The starting design was a nanobody that sat against a DUF1905 domain-containing protein from Gemmatimonadota, using its CDR3, its CDR2 and the neighbouring framework face. Every structure and outcome here reflects how a prediction model saw the interface, and none was measured in a lab.

Target sequence: MSVSYGGEFTAKLRRYPGKGGWTFAPVPEEYAPRVTHGWGRTPVHATVDGVTWETSVWRGKNGETLLAIPKHVRRGKGDGDAVRVAIRFTAL

Starting nanobody: QVQLQESGGGLVQPGGSLRLSCAASGSIEDIKFWGWYRQPPGKQREWVATISSGGDTKYADSVKGRFAISRDNAKNTVYLQMNDLKPEDTAVYYCNALDEEGDSWGQGTQVTVSS

A model of the two together, with the target as the first chain:
Amino acid sequence: MSVSYGGEFTAKLRRYPGKGGWTFAPVPEEYAPRVTHGWGRTPVHATVDGVTWETSVWRGKNGETLLAIPKHVRRGKGDGDAVRVAIRFTAL
Amino acid sequence: QVQLQESGGGLVQPGGSLRLSCAASGSIEDIKFWGWYRQPPGKQREWVATISSGGDTKYADSVKGRFAISRDNAKNTVYLQMNDLKPEDTAVYYCNALDEEGDSWGQGTQVTVSS
Repeated sequence: MSVSYGGEFTAKLRRYPGKGGWTFAPVPEEYAPRVTHGWGRTPVHATVDGVTWETSVWRGKNGETLLAIPKHVRRGKGDGDAVRVAIRFTAL
Repeated sequence: QVQLQESGGGLVQPGGSLRLSCAASGSIEDIKFWGWYRQPPGKQREWVATISSGGDTKYADSVKGRFAISRDNAKNTVYLQMNDLKPEDTAVYYCNALDEEGDSWGQGTQVTVSS
């Protein structure tokens, strides 16, 4: 049985036009993976407003960790709106 | 949706080589990263290699210099060339692709390195 890390938090969505126009939820440092795979990526299981799927979080050069939120998960929420997020991952 | 299918796994002696293939189909135009992970017996799945849509590559330290990831855009196929294989490389190898919708994973292909 693998050890699981992560946590649950509320995040304000941010739209990043320069990142393909994707919408992200910032992940607080205390819940963010410490070890990343190429380009700051770590696979996670994400739950946002009750919808669970497999994805990755991305740590940028500024140290901020971001979770991309697909349109069907956001259900019309956009930049500045709050979502309830849980992430779970097994890599340190 | 992106569908991924691995092939090329098998049994090989230490020091040998294998080439894994991962064919992608479906909504593949927005994929930003392709990668290989592996899960050794009784251990957590671990990162092996990643290639970006621009062709840049990165590797885990344990495979650097022995493994090479590549992509054939015409065939929508990602490869993992594995050279100088060691018993520690024994694992199920998973292909991965990442876009905004999340990660897509293949079913895995077994690689066994044994005398």

Numbering runs sequentially along each chain, without an antibody scheme. The binder's F33, T50, S52, D56 and K58 gathered around target W39, while framework Y37 and W47 met target H37. In CDR3, N96, L98 and D103 converged on target R41, and D103 also paired its backbone with the strand at target E54.

The first step was F33R + G102H. In CDR1, F33 had rested against target W39, while G102 in CDR3 only grazed target W53, E54 and T55. The variant was predicted to bind more weakly, so the start remained the running best. No reliable pose emerged. An arginine near target R41 might be repelled, but either substitution could have been responsible.

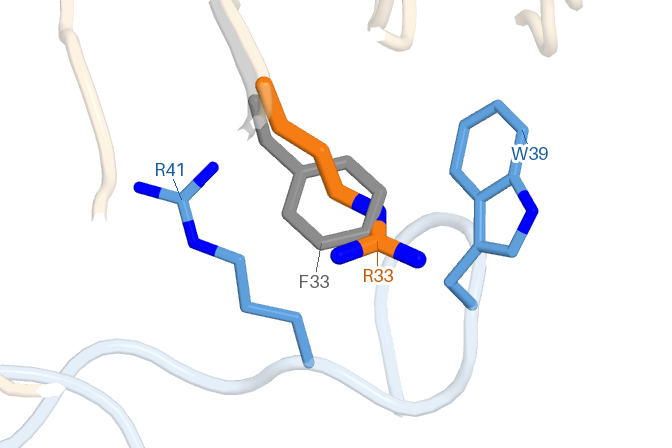
F33R laid onto the earlier pose near target W39 and R41, with the old side chain gray, the new one orange and target residues blue. Here and below, any dashes link polar atoms that lie close in one sampled model; some don't hold up in repeat predictions, and the text doesn't count them.

Next came E101V + G102Y, both in CDR3. E101 had touched target P70 and hydrogen-bonded to H72, and G102 had no side chain to offer. This design was expected to be a far stronger binder and became the running best. V101 lay against target W22, A68 and P70, with backbone hydrogen bonds to W53 and T55. Y102 packed against target W53, P70 and H72 and hydrogen-bonded to that histidine. A ring filling space that glycine left empty is a plausible explanation, although the pair was not separated and framework contacts shifted too.

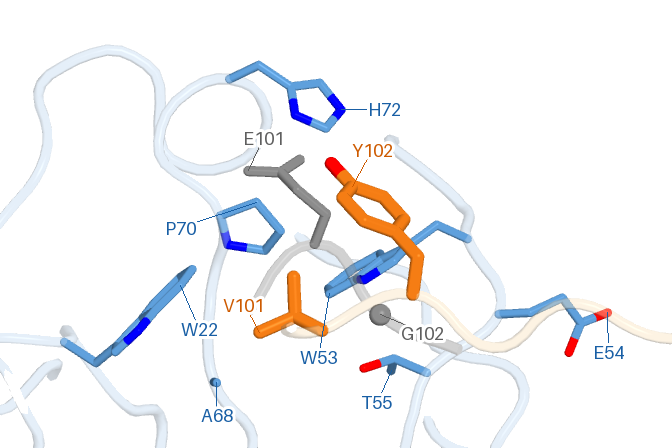
E101V + G102Y among target W22, W53, P70 and H72.

F33A + V101E followed. By now F33 touched both W39 and W58 of the target, and V101 sat against W22, A68 and P70. The combination was predicted to be harmful and was dropped. A33 made no lasting contact, while E101 kept the backbone bonds and the contact with P70. Losing a ring between two tryptophans seems a likely cost, though it was not tested alone.

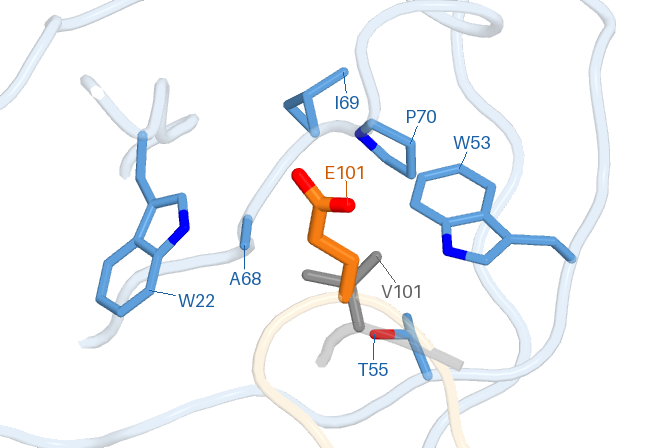
V101E near target W22, A68 and P70.

The fourth step, K58P, replaced a CDR2 lysine that lay along target G38 and W39. The prediction was for much weaker binding, and the model could not place the variant with confidence. Proline lacks lysine's reach and its backbone NH, so it may have both removed the packing and disturbed the binder's strand.

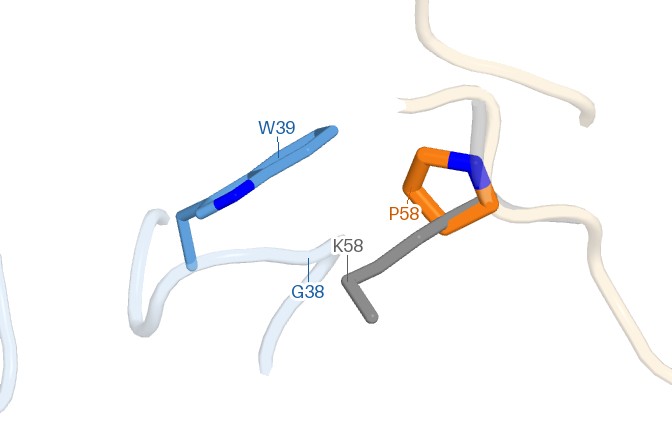
K58P laid onto the earlier pose beside target G38 and W39.

D103H altered the CDR3 aspartate that formed a salt bridge with target R41, paired with the E54 backbone and hydrogen-bonded to S56. The result was expected to be a weaker binder. H103 kept the backbone pairing and the bond to S56, but the salt bridge disappeared, as did binder N96's hydrogen bond to R41. This suggests that the negative charge mattered beyond simply occupying the site.

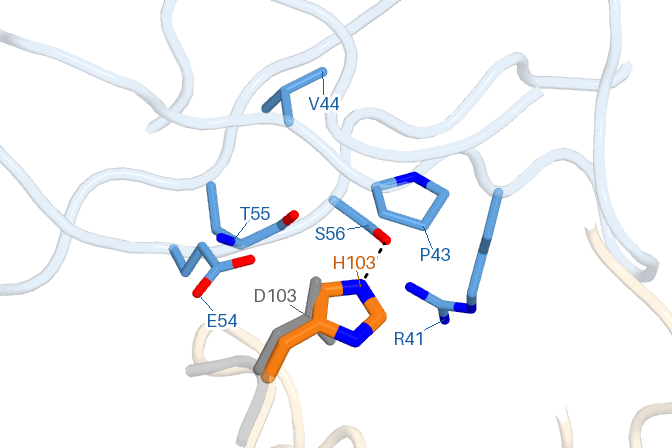
D103H with target R41, E54, T55 and S56.

N96K changed another partner of target R41, the asparagine that hydrogen-bonded to it from the base of CDR3. This substitution was predicted to be very harmful, and it left no dependable pose. Lysine cannot accept a hydrogen bond from arginine and would bring like charges together, which probably explains the loss.

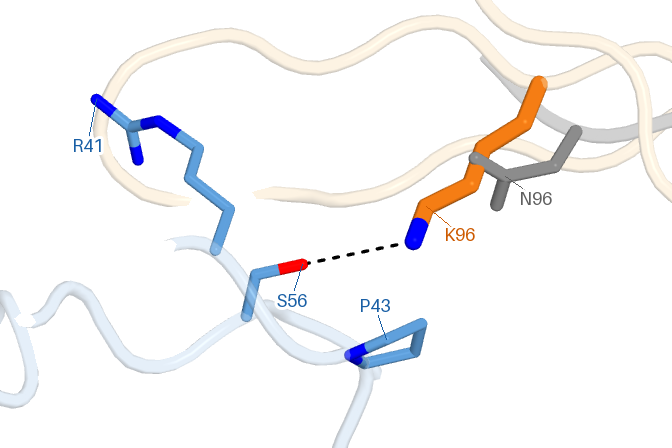
N96K near target R41, P43 and S56.

In step seven, S52N exchanged a CDR2 serine that touched target W39. The variant was predicted to bind more tightly and took over as the running best, alongside E101V + G102Y. N52 touched the same tryptophan and gained no new partner. Its larger amide may cover the ring better, but the contacts alone did not explain the gain.

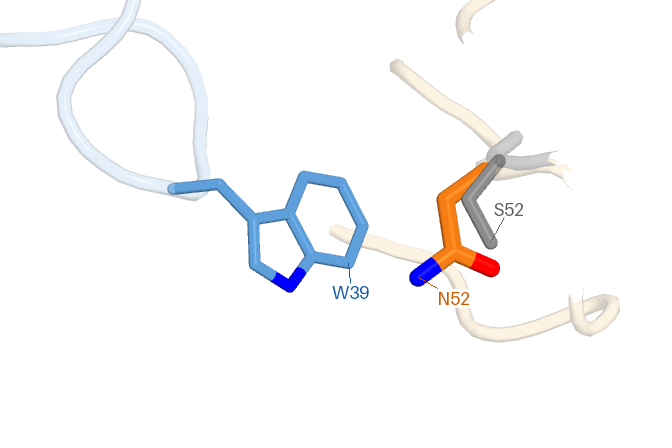
S52N beside target W39.

F33W + D103N then changed the ring against target W39 and W58 together with the acid paired with R41. Weaker binding was predicted, and neither substitution was kept. W33 still reached both tryptophans, and N103 held the backbone pairing but offered R41 only a neutral hydrogen bond. Losing the charge would fit the D103H result, although the bulkier ring and some lost framework contacts may have contributed.

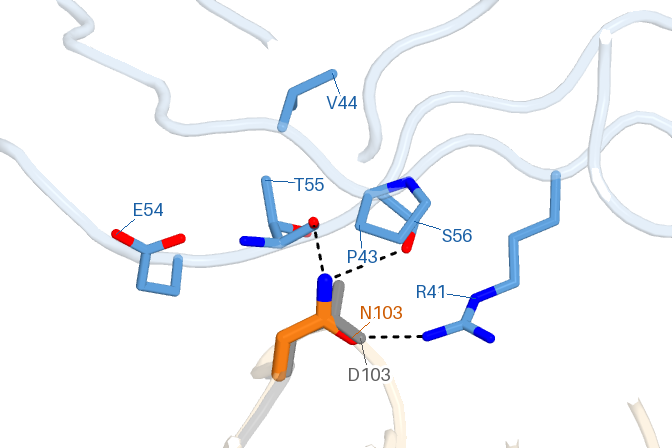
D103N with target R41, E54 and S56.

The ninth step was T50R + Y102R. In CDR2, T50 had touched target W39 and hydrogen-bonded to the H37 backbone, while Y102 covered target W53, P70 and H72. The design was expected to be a much weaker binder and had no convincing pose. Arginine could have crowded the small threonine's site or been a poor replacement for the tyrosine ring, and the two effects could not be separated.

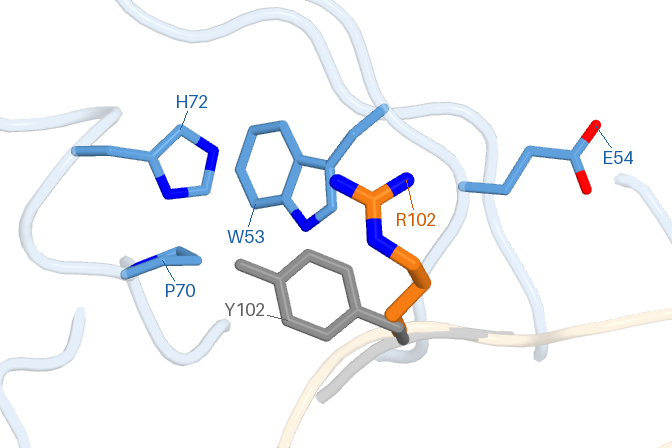
Y102R near target W53, P70 and H72.

K58R made a conservative swap at the lysine lying along target G38 and W39. It was predicted to be harmless but no improvement, so the lysine stayed. R58 touched the same two residues, presumably because both side chains are long, flexible and positively charged.

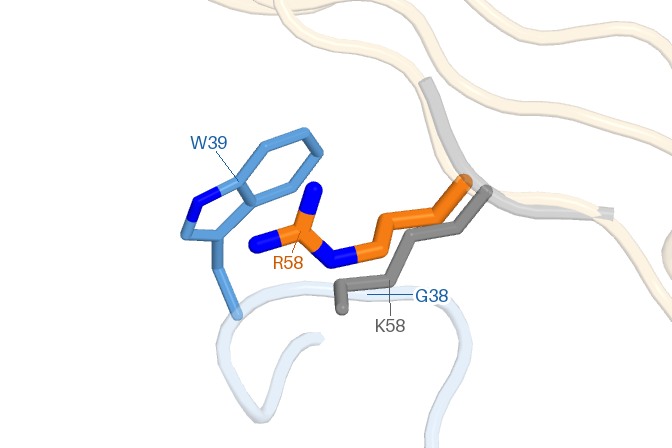
K58R beside target G38 and W39.

Step eleven, F33N + D103N, again involved the phenylalanine against target W39 and W58 and the aspartate bridging to R41. This variant was predicted to bind more weakly than the running best. N33 hardly reached the tryptophans, and N103 again made a hydrogen bond in place of the salt bridge. Both losses looked costly, though their shares were unknown.

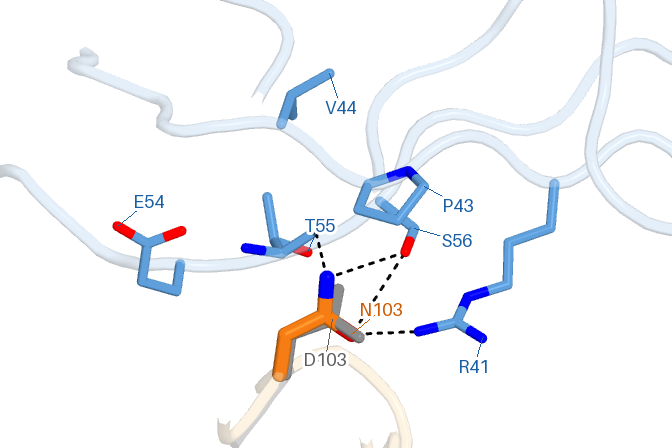
D103N among target R41, E54, T55 and S56.

K58Y + V101F put aromatic rings where the lysine had met target G38 and W39 and the valine had met W22 and P70. The pair was predicted to be severely harmful, with no trustworthy pose to inspect. One or both rigid rings may have been too bulky for the available space.

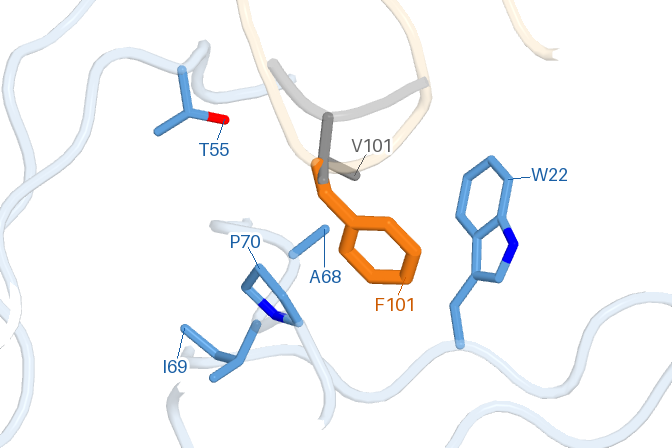
V101F near target W22, A68 and P70.

N52I + T57Y stayed within CDR2, where N52 leaned on target W39 and T57 only brushed it. A far weaker binder was expected, and the model again failed to settle on a placement. Isoleucine might fit poorly where small polar residues had served, or tyrosine might have disturbed the loop, but there were no contacts to decide between them.

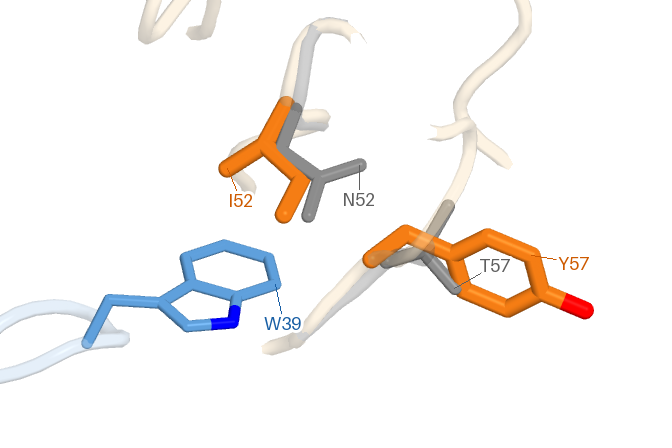
N52I + T57Y laid onto the earlier pose around target W39.

N96Q + L98D came next in CDR3. N96 had hydrogen-bonded to target R41, and L98 had packed against R41 and W58. These substitutions were predicted to weaken binding and were set aside. Yet Q96 kept the hydrogen bond, and D98 added a salt bridge to R41 and a bond to target S56. Burying another acid near binder D103 may have cost more than it returned, or the longer glutamine may have fitted less well. Extra polar contacts did not guarantee a better prediction.

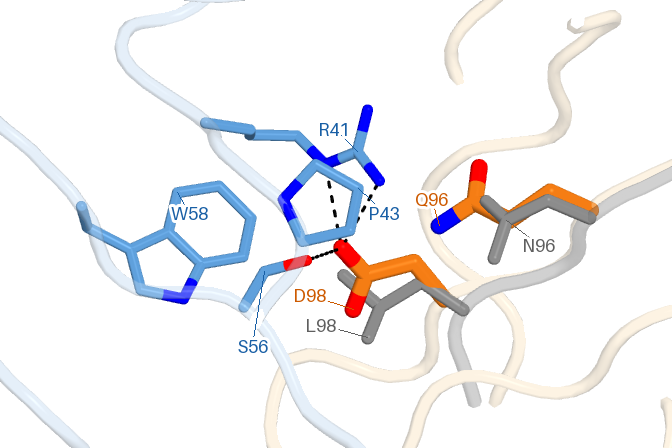
N96Q + L98D with target R41, S56 and W58.

F33Y + V101I slightly enlarged two side chains, the first against target W39 and W58 and the second against W22 and P70. Predicted binding was essentially unchanged, and the running best stood. Y33 kept both tryptophans and I101 also reached target A68, while binder Y102 lost its hydrogen bond to H72. Both sites apparently tolerated close relatives, unless small effects cancelled.

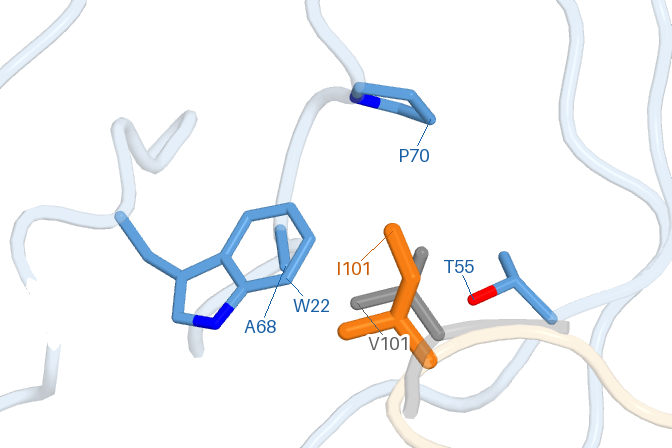
V101I among target W22, A68 and P70.

L98F + V101E replaced the leucine against target R41 and W58 and the valine against W22 and P70. The variant was expected to be a stronger binder and became the running best. F98 kept the leucine's partners, and E101 touched W22 and P70 while its backbone bonded to target W53 and T55. Binder Y37 gained a hydrogen bond to R41, and the binder's E100 backbone gained one to W58. A phenyl ring suits both arginine and tryptophan, so F98 plausibly helped, but it was never tested alone. Glutamate's success here also suggests that F33A was the larger problem in the third step.

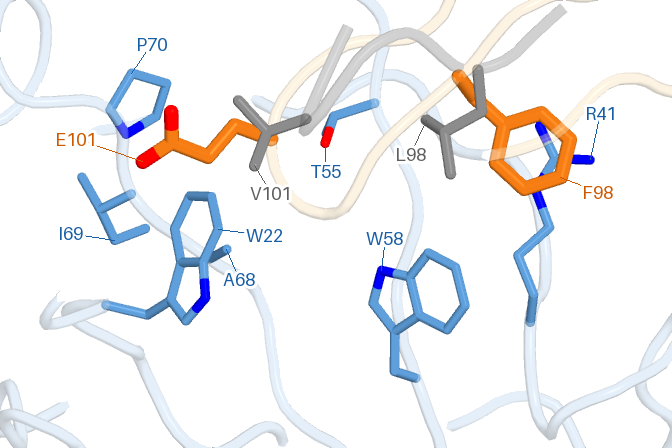
L98F + V101E with target W22, R41, W58 and P70.

That design was the best overall, with a confidently modelled interface and much tighter predicted binding than the start. Because position 101 had returned to glutamate, its net substitutions were S52N + L98F + G102Y.

Final nanobody: QVQLQESGGGLVQPGGSLRLSCAASGSIEDIKFWGWYRQPPGKQREWVATINSGGDTKYADSVKGRFAISRDNAKNTVYLQMNDLKPEDTAVYYCNAFDEEYDSWGQGTQVTVSS

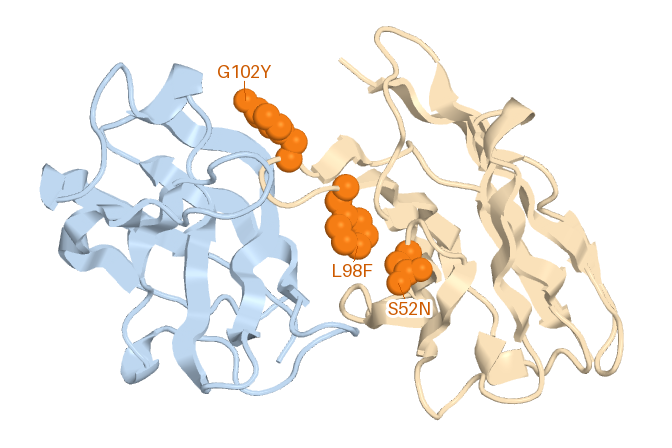
The final complex, with the target pale blue, the binder pale orange and side chains that differ from the start as orange spheres.

For this target, the predictions favor covering exposed aromatic residues while satisfying R41. Around target W39 and W58, the binder did best with phenylalanine or tyrosine at 33, asparagine at 52 and lysine or arginine at 58, with threonine retained at 50. Target R41 was best served by asparagine at binder position 96, a hydrophobic residue such as phenylalanine at 98 and a charged aspartate at 103. Tyrosine at 102 suited the target's W53, P70 and H72 patch, while 101 accepted glutamate, valine or isoleucine, probably because its hydrogen bonds came from the backbone.

The clearest things to avoid, according to the predictions, are lysine at 96, proline at 58 and removing the charge at 103. Small residues or arginine at 33, an acid at 98, arginine at 50 or 102, isoleucine at 52 and rings at 57, 58 or 101 also warrant caution, though each was tried only as part of a pair.